The target was a SPOR domain-containing protein from Propionibacteriales.

Target sequence: MYDGAVILESLRVGTELGEIPLVVRKLSRYAMSTASADQPKVWSVLEFGVDDSRAEDLAKTLSEALDAPGWYADFHNDDEIFVVFPGRVFRYARGDSGARAEAQEFGRTLKIPEPQLDWTF

Starting minibinder: SEDFQRQIIEQRIKQLDELLKSGSSLQLLKAFFWNILVEIEQSPVSDETKKKLREMLEEIKREI

Here is the predicted structure of the unmutated complex.
């Protein structure tokens, strides 16, 4: 089981994610006063689980659904993480600092605020 | 009171910690961290209290 979250406001209007079963773990909403000028000030968050056999399909679906620029999504298990940008999927072993740096560098090309890219996963 | 305002910020720091432990979105965790930092700096609490709150928040940041 991979676990992660998607920010609903990060998805293009009209997106439907009904073909891949998701375990709904939590729905929440937050005020984000530090959102970029292009990001909404309220983020609606779905925390989910997805079966191992569907994880690559979910990553591809999210890469096609993410609204650009400025958004990414991620989900992980104990061993691996998917980091998904509009049109690009990174899948790497947790702790692989070189692969992480490649994903972070790609994110910098997408107007994602730098403080939102400095994770250590 | 200063104690009340400090407690509100401490509760938000606890909420960030809970989001980290649940494995929530990296983008949310980072944005939430910065929201709390701005709230600390704008808070009408003493500089000493701000320093203590920043230290609590930075401990969580090391895990993101």
């Amino acid at each position: 089981m991979y676990d992660g979250a998607v920010i609903l406001e990060s998805l293009r209007v009209g997106t439907e994610l009904g073909e891949i079963p998701l375990v709904v773990r939590k729905l929440s909403r937050y005020a984000m006063s530090t959102a970029s000028a292009d990001q909404p000030k309220v983020w609606s968050v779905l925390e989910f689980g997805v079966d191992d056999s569907r994880a690559e399909d979910l990553a591809k679906t999210l890469s096609e659904a993410l609204d650009a620029p400025g958004w990414y999504a991620d989900f992980h298990n104990d061993d691996e993480i998917f980091v998904v940008f509009p049109g690009r999927v990174f899948r790497y072993a947790r702790g692989d600092s070189g692969a992480r740096a490649e994903a972070q560098e790609f994110g910098r090309t997408l107007k994602i605020p730098e403080p939102q890219l400095d994770w250590t996963f | 009171s200063e104690d009340f305002q400090r407690q509100i910020i401490e509760q938000r720091i606890k909420q960030l910690d809970e989001l980290l432990k649940s494995g929530s979105s990296l983008q949310l965790l980072k944005a939430f961290f910065w929201n709390i930092l701005v709230e600390i700096e704008q808070s009408p609490v003493s500089d000493e209290t701000k320093k203590k709150l920043r230290e609590m928040l930075e401990e969580i940041k090391r895990e993101i």

All structures and binding effects here were predicted by computation, not measured in experiments.

The first mutant changed S to H at binder position 25, a loop residue resting on target A5, and N to H at position 35 in helix 2. N35 had hydrogen-bonded to target A31, S33 and T34. Against the target, this form was predicted to perform far worse than the starting design, which remained the incumbent. No reliable pose emerged; histidine may have fitted asparagine's hydrogen-bond network poorly.

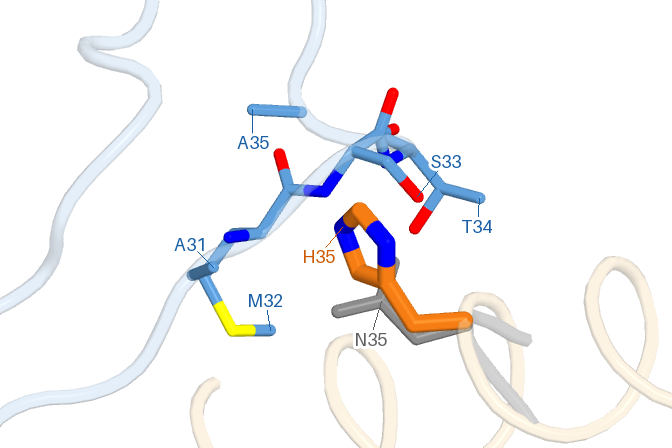
N to H at position 35, overlaid on the earlier pose, with the old side chain gray, the new one orange and target A31 to A35 blue. Here and below, any dashes link polar atoms that lie close in one sampled model; the text goes by what most predictions agree on, which may be fewer bonds.

Next came L to W at both positions 26 and 28 in helix 2. L26 had nestled against target Y72, D74, W119 and F121, and L28 against target Y30, M32 and V45. With both tryptophans present, the binder's predicted hold loosened. Its placement was uncertain, but one or both rings were plausibly too bulky.

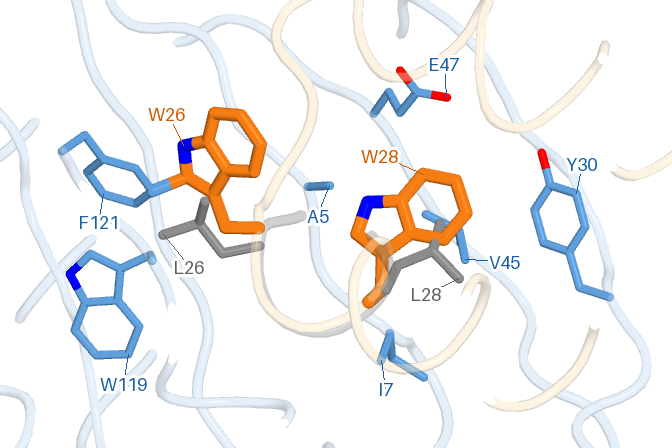
L to W at positions 26 and 28, near target Y30, V45, W119 and F121.

Another mutant combined L to W at position 19 and L to V at 20, in helix 1, with S to Y at loop position 24. L19 had touched target Y30, L20 had grazed target F121, and S24 had met target E47. For predicted binding, the set was detrimental. Without a dependable pose, the cause stayed unclear.

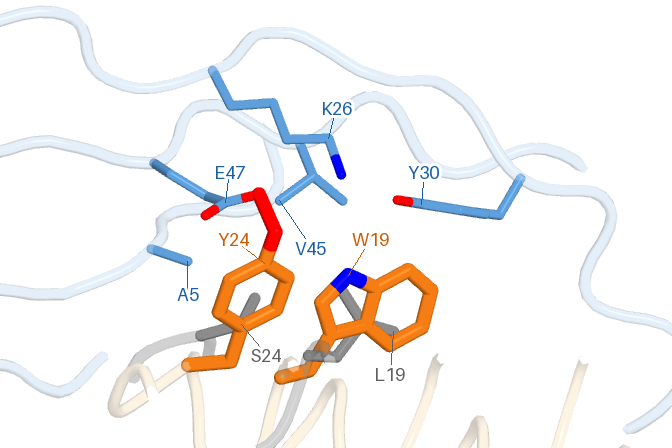
S to Y at position 24 and L to W at 19, near target Y30 and E47.

S to P at position 25, beside target A5, came with E to A at 63 and I to N at 64. At the binder's C-terminus, E63 had brushed target F121 and the I64 backbone had hydrogen-bonded to target T120. So here was the deal: modelled binding got worse. The pose shifted, P25 touched target A5 and E47, and both terminal residues lost steady contact. Binder S22 also lost its hydrogen bond to target E47, and these losses probably outweighed the contacts gained.

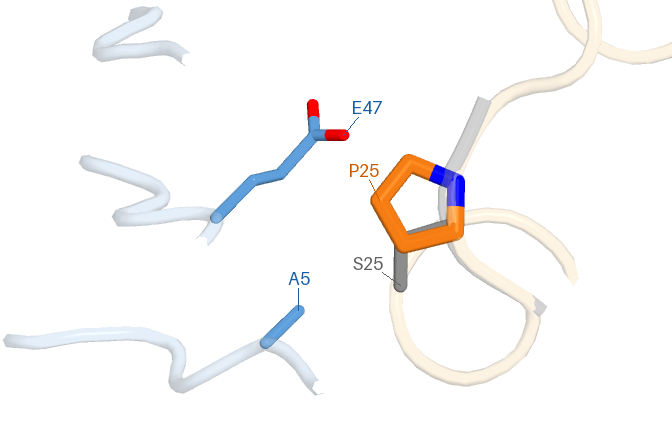
S to P at position 25 near target A5 and E47, with the old binder overlaid on the new pose.

Then came Q to L at position 27, N to I at 35 and I to M at 64. Q27, in helix 2, had lain against target I7, W43 and W71 while hydrogen-bonding to target Q116 and the G70 and Y72 backbone. N35 and I64 had bonded around target S33 and T120, respectively. Set against the incumbent, this mutant's computed binding was inferior. It had no convincing pose, perhaps because hydrophobic side chains could not replace the amides' hydrogen bonds.

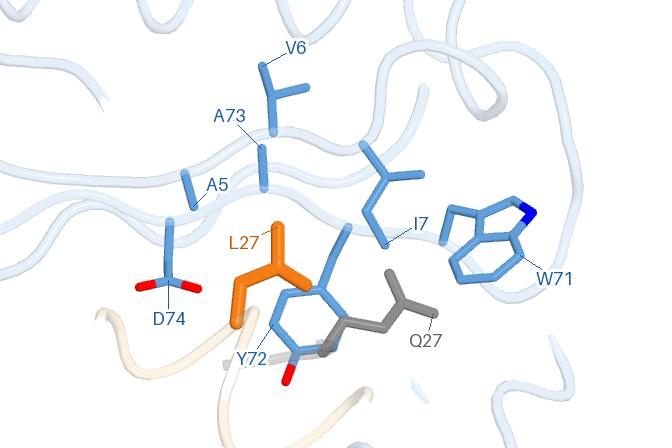
Q to L at position 27, near target I7, W71 and Y72.

In helix 2, A to I at position 31 was paired with W to Y at 34. A31 had contacted target W43 and T34, and W34 had leaned on target T34 and P115. When the binder carried both, its predicted affinity fell. The geometry was unresolved, though branched isoleucine may have crowded a space suited to alanine.

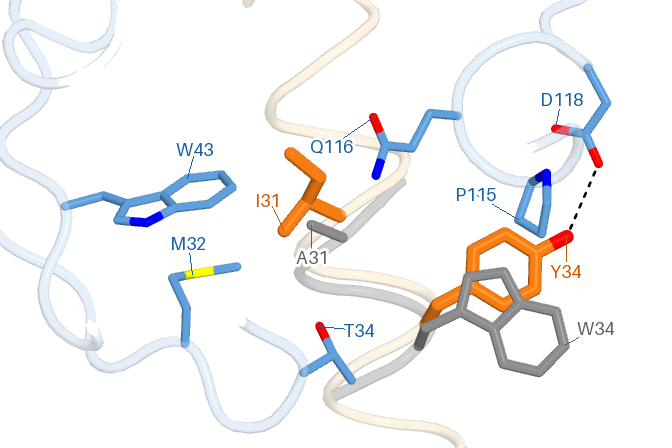
A to I at position 31 and W to Y at 34, near target T34, W43 and P115.

The following mutant took L to I at position 19, S to V at 25 and N to L at 35, replacing the partners of target Y30, A5 and the stretch from A31 to T34. It was predicted to perform far worse than the incumbent and could not be placed reliably. Leucine, roughly asparagine's size but nonpolar, may have left the target loop without hydrogen-bond partners.

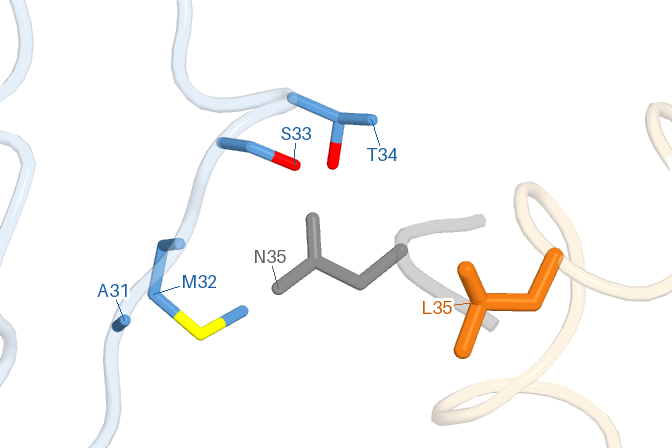
N to L at position 35, overlaid on the earlier pose beside target A31 to T34.

S to H at position 24, by target E47, joined Q to F at 27, by target Y72, and K to Y at 30. K30, in helix 2, had touched target Q116 and W119 and formed a salt bridge with target D118. With these present, the modelled grip weakened. No trustworthy pose resulted; trading an amide and a charge for rings likely sacrificed polar contacts.

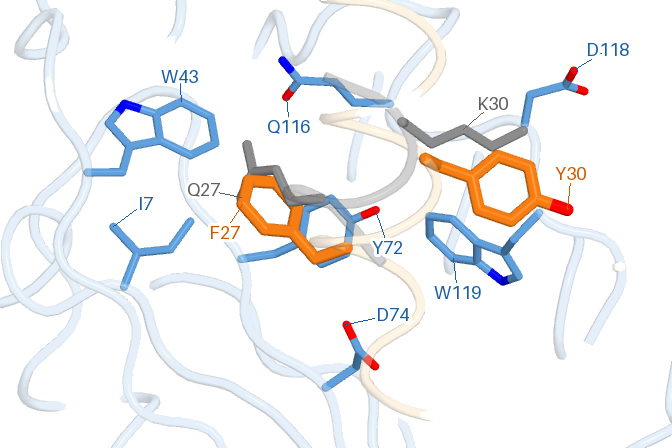
Q to F at position 27 and K to Y at 30, near target W43, Y72, Q116 and D118.

Next were Q to Y at position 15 in helix 1, S to N at 24 and L to W at 26. Q15 had skimmed target Y30, S24 had touched target E47, and L26 had sat among target Y72, W119 and F121. For predicted binding, this was severely detrimental. The pose was undetermined, but a second loss involving binder W26 suggested limited room there.

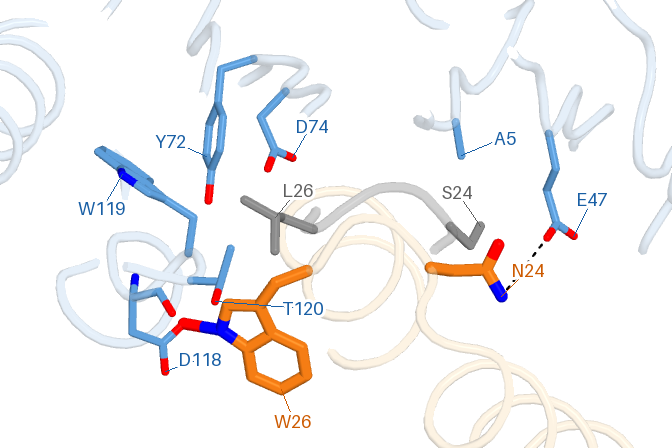
L to W at position 26 and S to N at 24, near target E47, Y72, D74 and W119.

Another mutant carried S to R at position 22 in helix 1, W to Y at 34 and N to D at 35. S22 had hydrogen-bonded to target E47, while the other two had flanked target T34. The upshot: predicted binding was about the same. R22 formed a salt bridge with target E47 but approached the positive target K26, possibly offsetting the gain. Y34 kept tryptophan's partners, and D35 hydrogen-bonded to target S33 and T34, apparently filling asparagine's role.

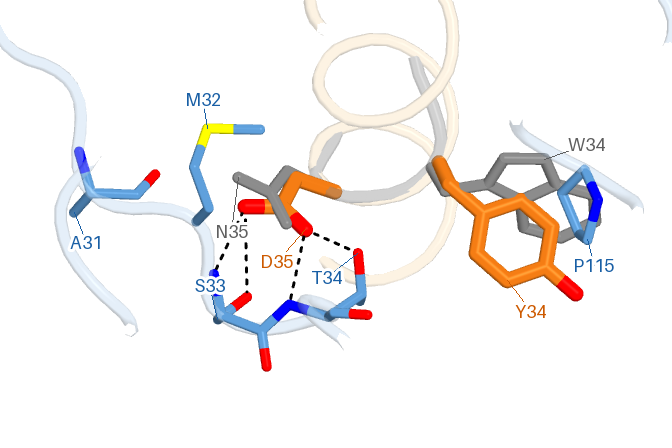
N to D at position 35 and W to Y at 34, near target S33, T34 and P115.

K to S at position 30, F to V at 32 and E to M at 63 replaced residues that had bridged to target D118, rested on target Y30 and grazed target F121, respectively. Compared with the incumbent, computed binding was indistinguishable. S30 touched only target Q116, V32 met target M32, and M63 had no lasting contact. Binder K61, in helix 3, took over the salt bridge, which may have compensated.

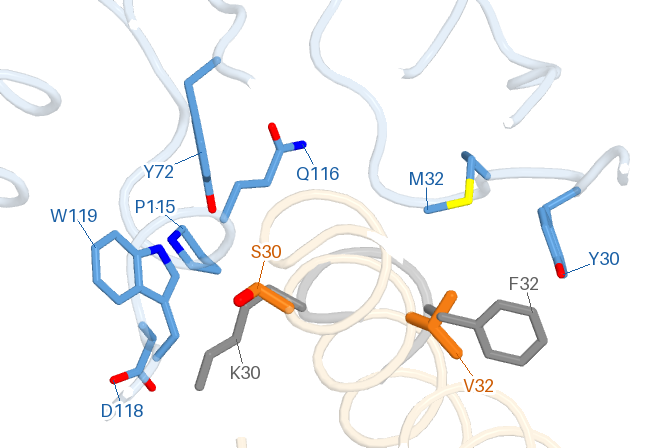
K to S at position 30 and F to V at 32, near target Y30, M32, Q116 and D118.

Then came S to H at position 24, Q to D at 27 and I to M at 64, whose original residues had engaged target E47, the pocket around target Y72, and target T120. With these aboard, expected affinity fell sharply. No pose was convincing. Aspartate was perhaps too short for glutamine's hydrogen bonds, and its charge costly to bury among aromatics.

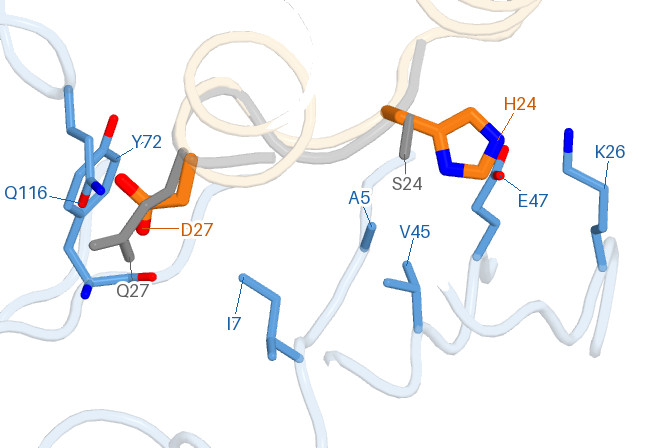
Q to D at position 27 and S to H at 24, overlaid on the earlier pose near target E47, Y72 and Q116.

K to V at position 30 was paired with V to K at 38, both in helix 2. K30 had bridged to target D118, and V38 had touched target T34. This form was predicted to perform better and became the incumbent. V30 lay against target Q116, D118 and W119, binder K61 picked up the salt bridge, and K38 only skimmed the target. Since that handover also occurred with serine at 30, valine's extra packing may have mattered, though it was not isolated.

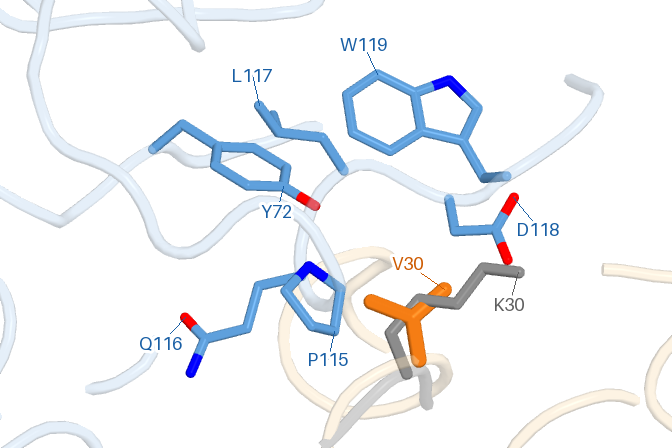
K to V at position 30, near target Q116, D118 and W119.

On that background came V to K at position 30, F to Y at 32 and N to F at 35. V30 had touched target Q116, D118 and W119, F32 had touched target Y30 and M32, and N35 had hydrogen-bonded to target S33. With all three present, the predicted hold loosened greatly. K30 reclaimed the salt bridge from binder K61, and Y32 kept the same partners. F35 met the target loop without hydrogen bonds, a likely contributor given the earlier hydrophobic replacements there.

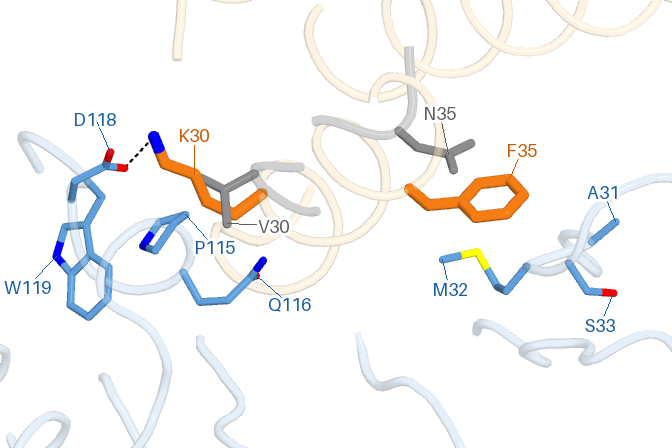
V to K at position 30 and N to F at 35, near target M32, S33, D118 and W119.

The next mutant combined S to R at position 22, L to F at 28 and W to R at 34. S22 had bonded to target E47, L28 had contacted target Y30, M32, W43 and V45, and W34 had engaged target T34 and P115. For predicted binding the set was beneficial, and all three were carried forward. R22 again bridged to target E47 near K26, R34 kept its neighbors but lost a hydrogen bond, and F28 additionally reached target I7. Phenylalanine plausibly filled this hydrophobic patch better without tryptophan's bulk, although the credit could not be divided.

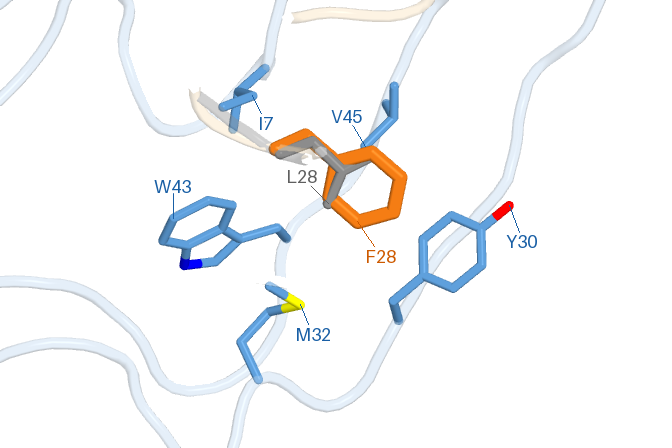
L to F at position 28, among target I7, Y30, M32, W43 and V45.

Q to K at position 15 came with F to Y at 33 and N to D at 35. Q15 had grazed target Y30, F33 in helix 2 had lacked a steady partner, and N35 had bonded to target A31, S33 and T34. Here was the deal: predicted binding improved, making this the incumbent. K15 and Y33 gained no contacts, while D35 bonded to the backbone and side chains of target S33 and T34. A carboxylate could suit those donors, but D35 had also appeared in a neutral mutant, so the contacts did not fully explain the gain.

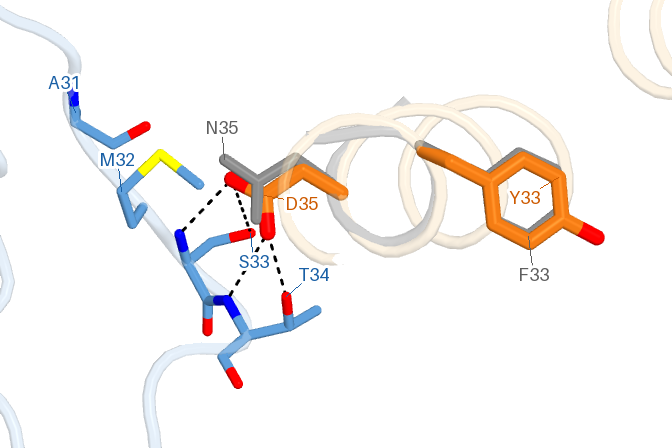
N to D at position 35 and F to Y at 33, with target A31 to T34.

L to D at position 20 was paired with I to L at 64. L20 had rested on target F121, and the I64 backbone had hydrogen-bonded to target T120 and F121. When the binder carried both, computed affinity dropped steeply. D20 lost steady contact and L64 merely brushed target W119 and F121, suggesting that the target's C-terminus had lost its support.

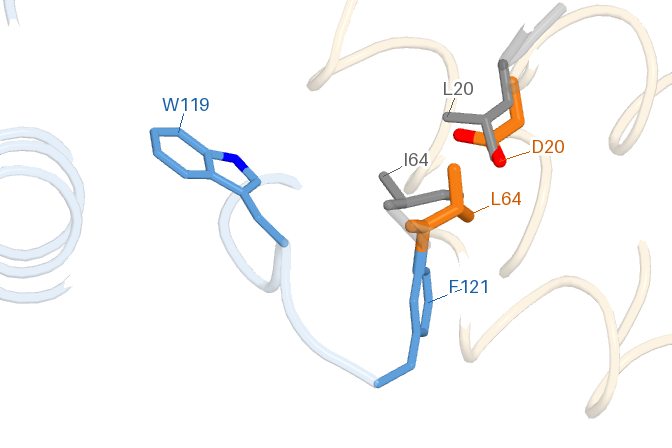
I to L at position 64 and L to D at 20, with target W119 and F121.

The best design overall carried K15, R22, F28, V30, Y33, R34, D35 and K38, and was predicted to bind far better than the start, with a confidently modelled interface.

Final sequence: SEDFQRQIIEQRIKKLDELLKRGSSLQFLVAFYRDILKEIEQSPVSDETKKKLREMLEEIKREI

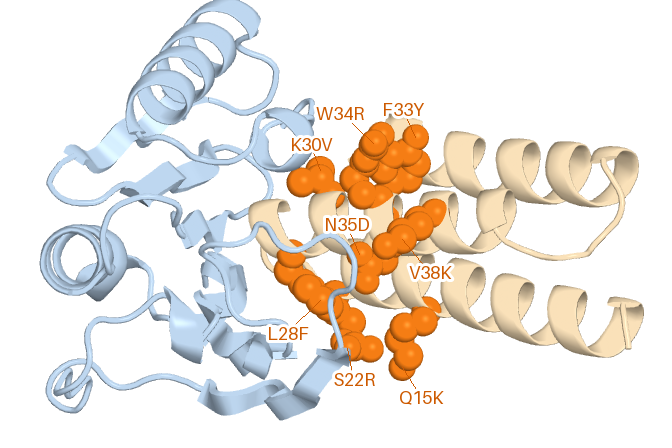
The final complex, with the target pale blue, the binder pale orange and side chains that differ from the start as orange spheres.

The predictions favored an interface carried by binder helix 2, though mutations always came in groups, so each preference was an inference. They favored glutamine at 27 for bonding to the target's G70 and Y72 backbone, and aspartate or asparagine at 35 for target S33 and T34. Around these polar anchors they favored well-sized hydrophobic residues: leucine at 26, phenylalanine at 28, valine at 30 and alanine at 31. At the edges, binder R22 and K61 paired with target E47 and D118, while binder L20 and the I64 backbone held the target's C-terminus. The changes to avoid were replacing binder Q27, putting histidine or hydrophobic residues at 35, putting tryptophan at 26 or 28, enlarging positions 24, 25 or 31, and disturbing positions 20 and 64.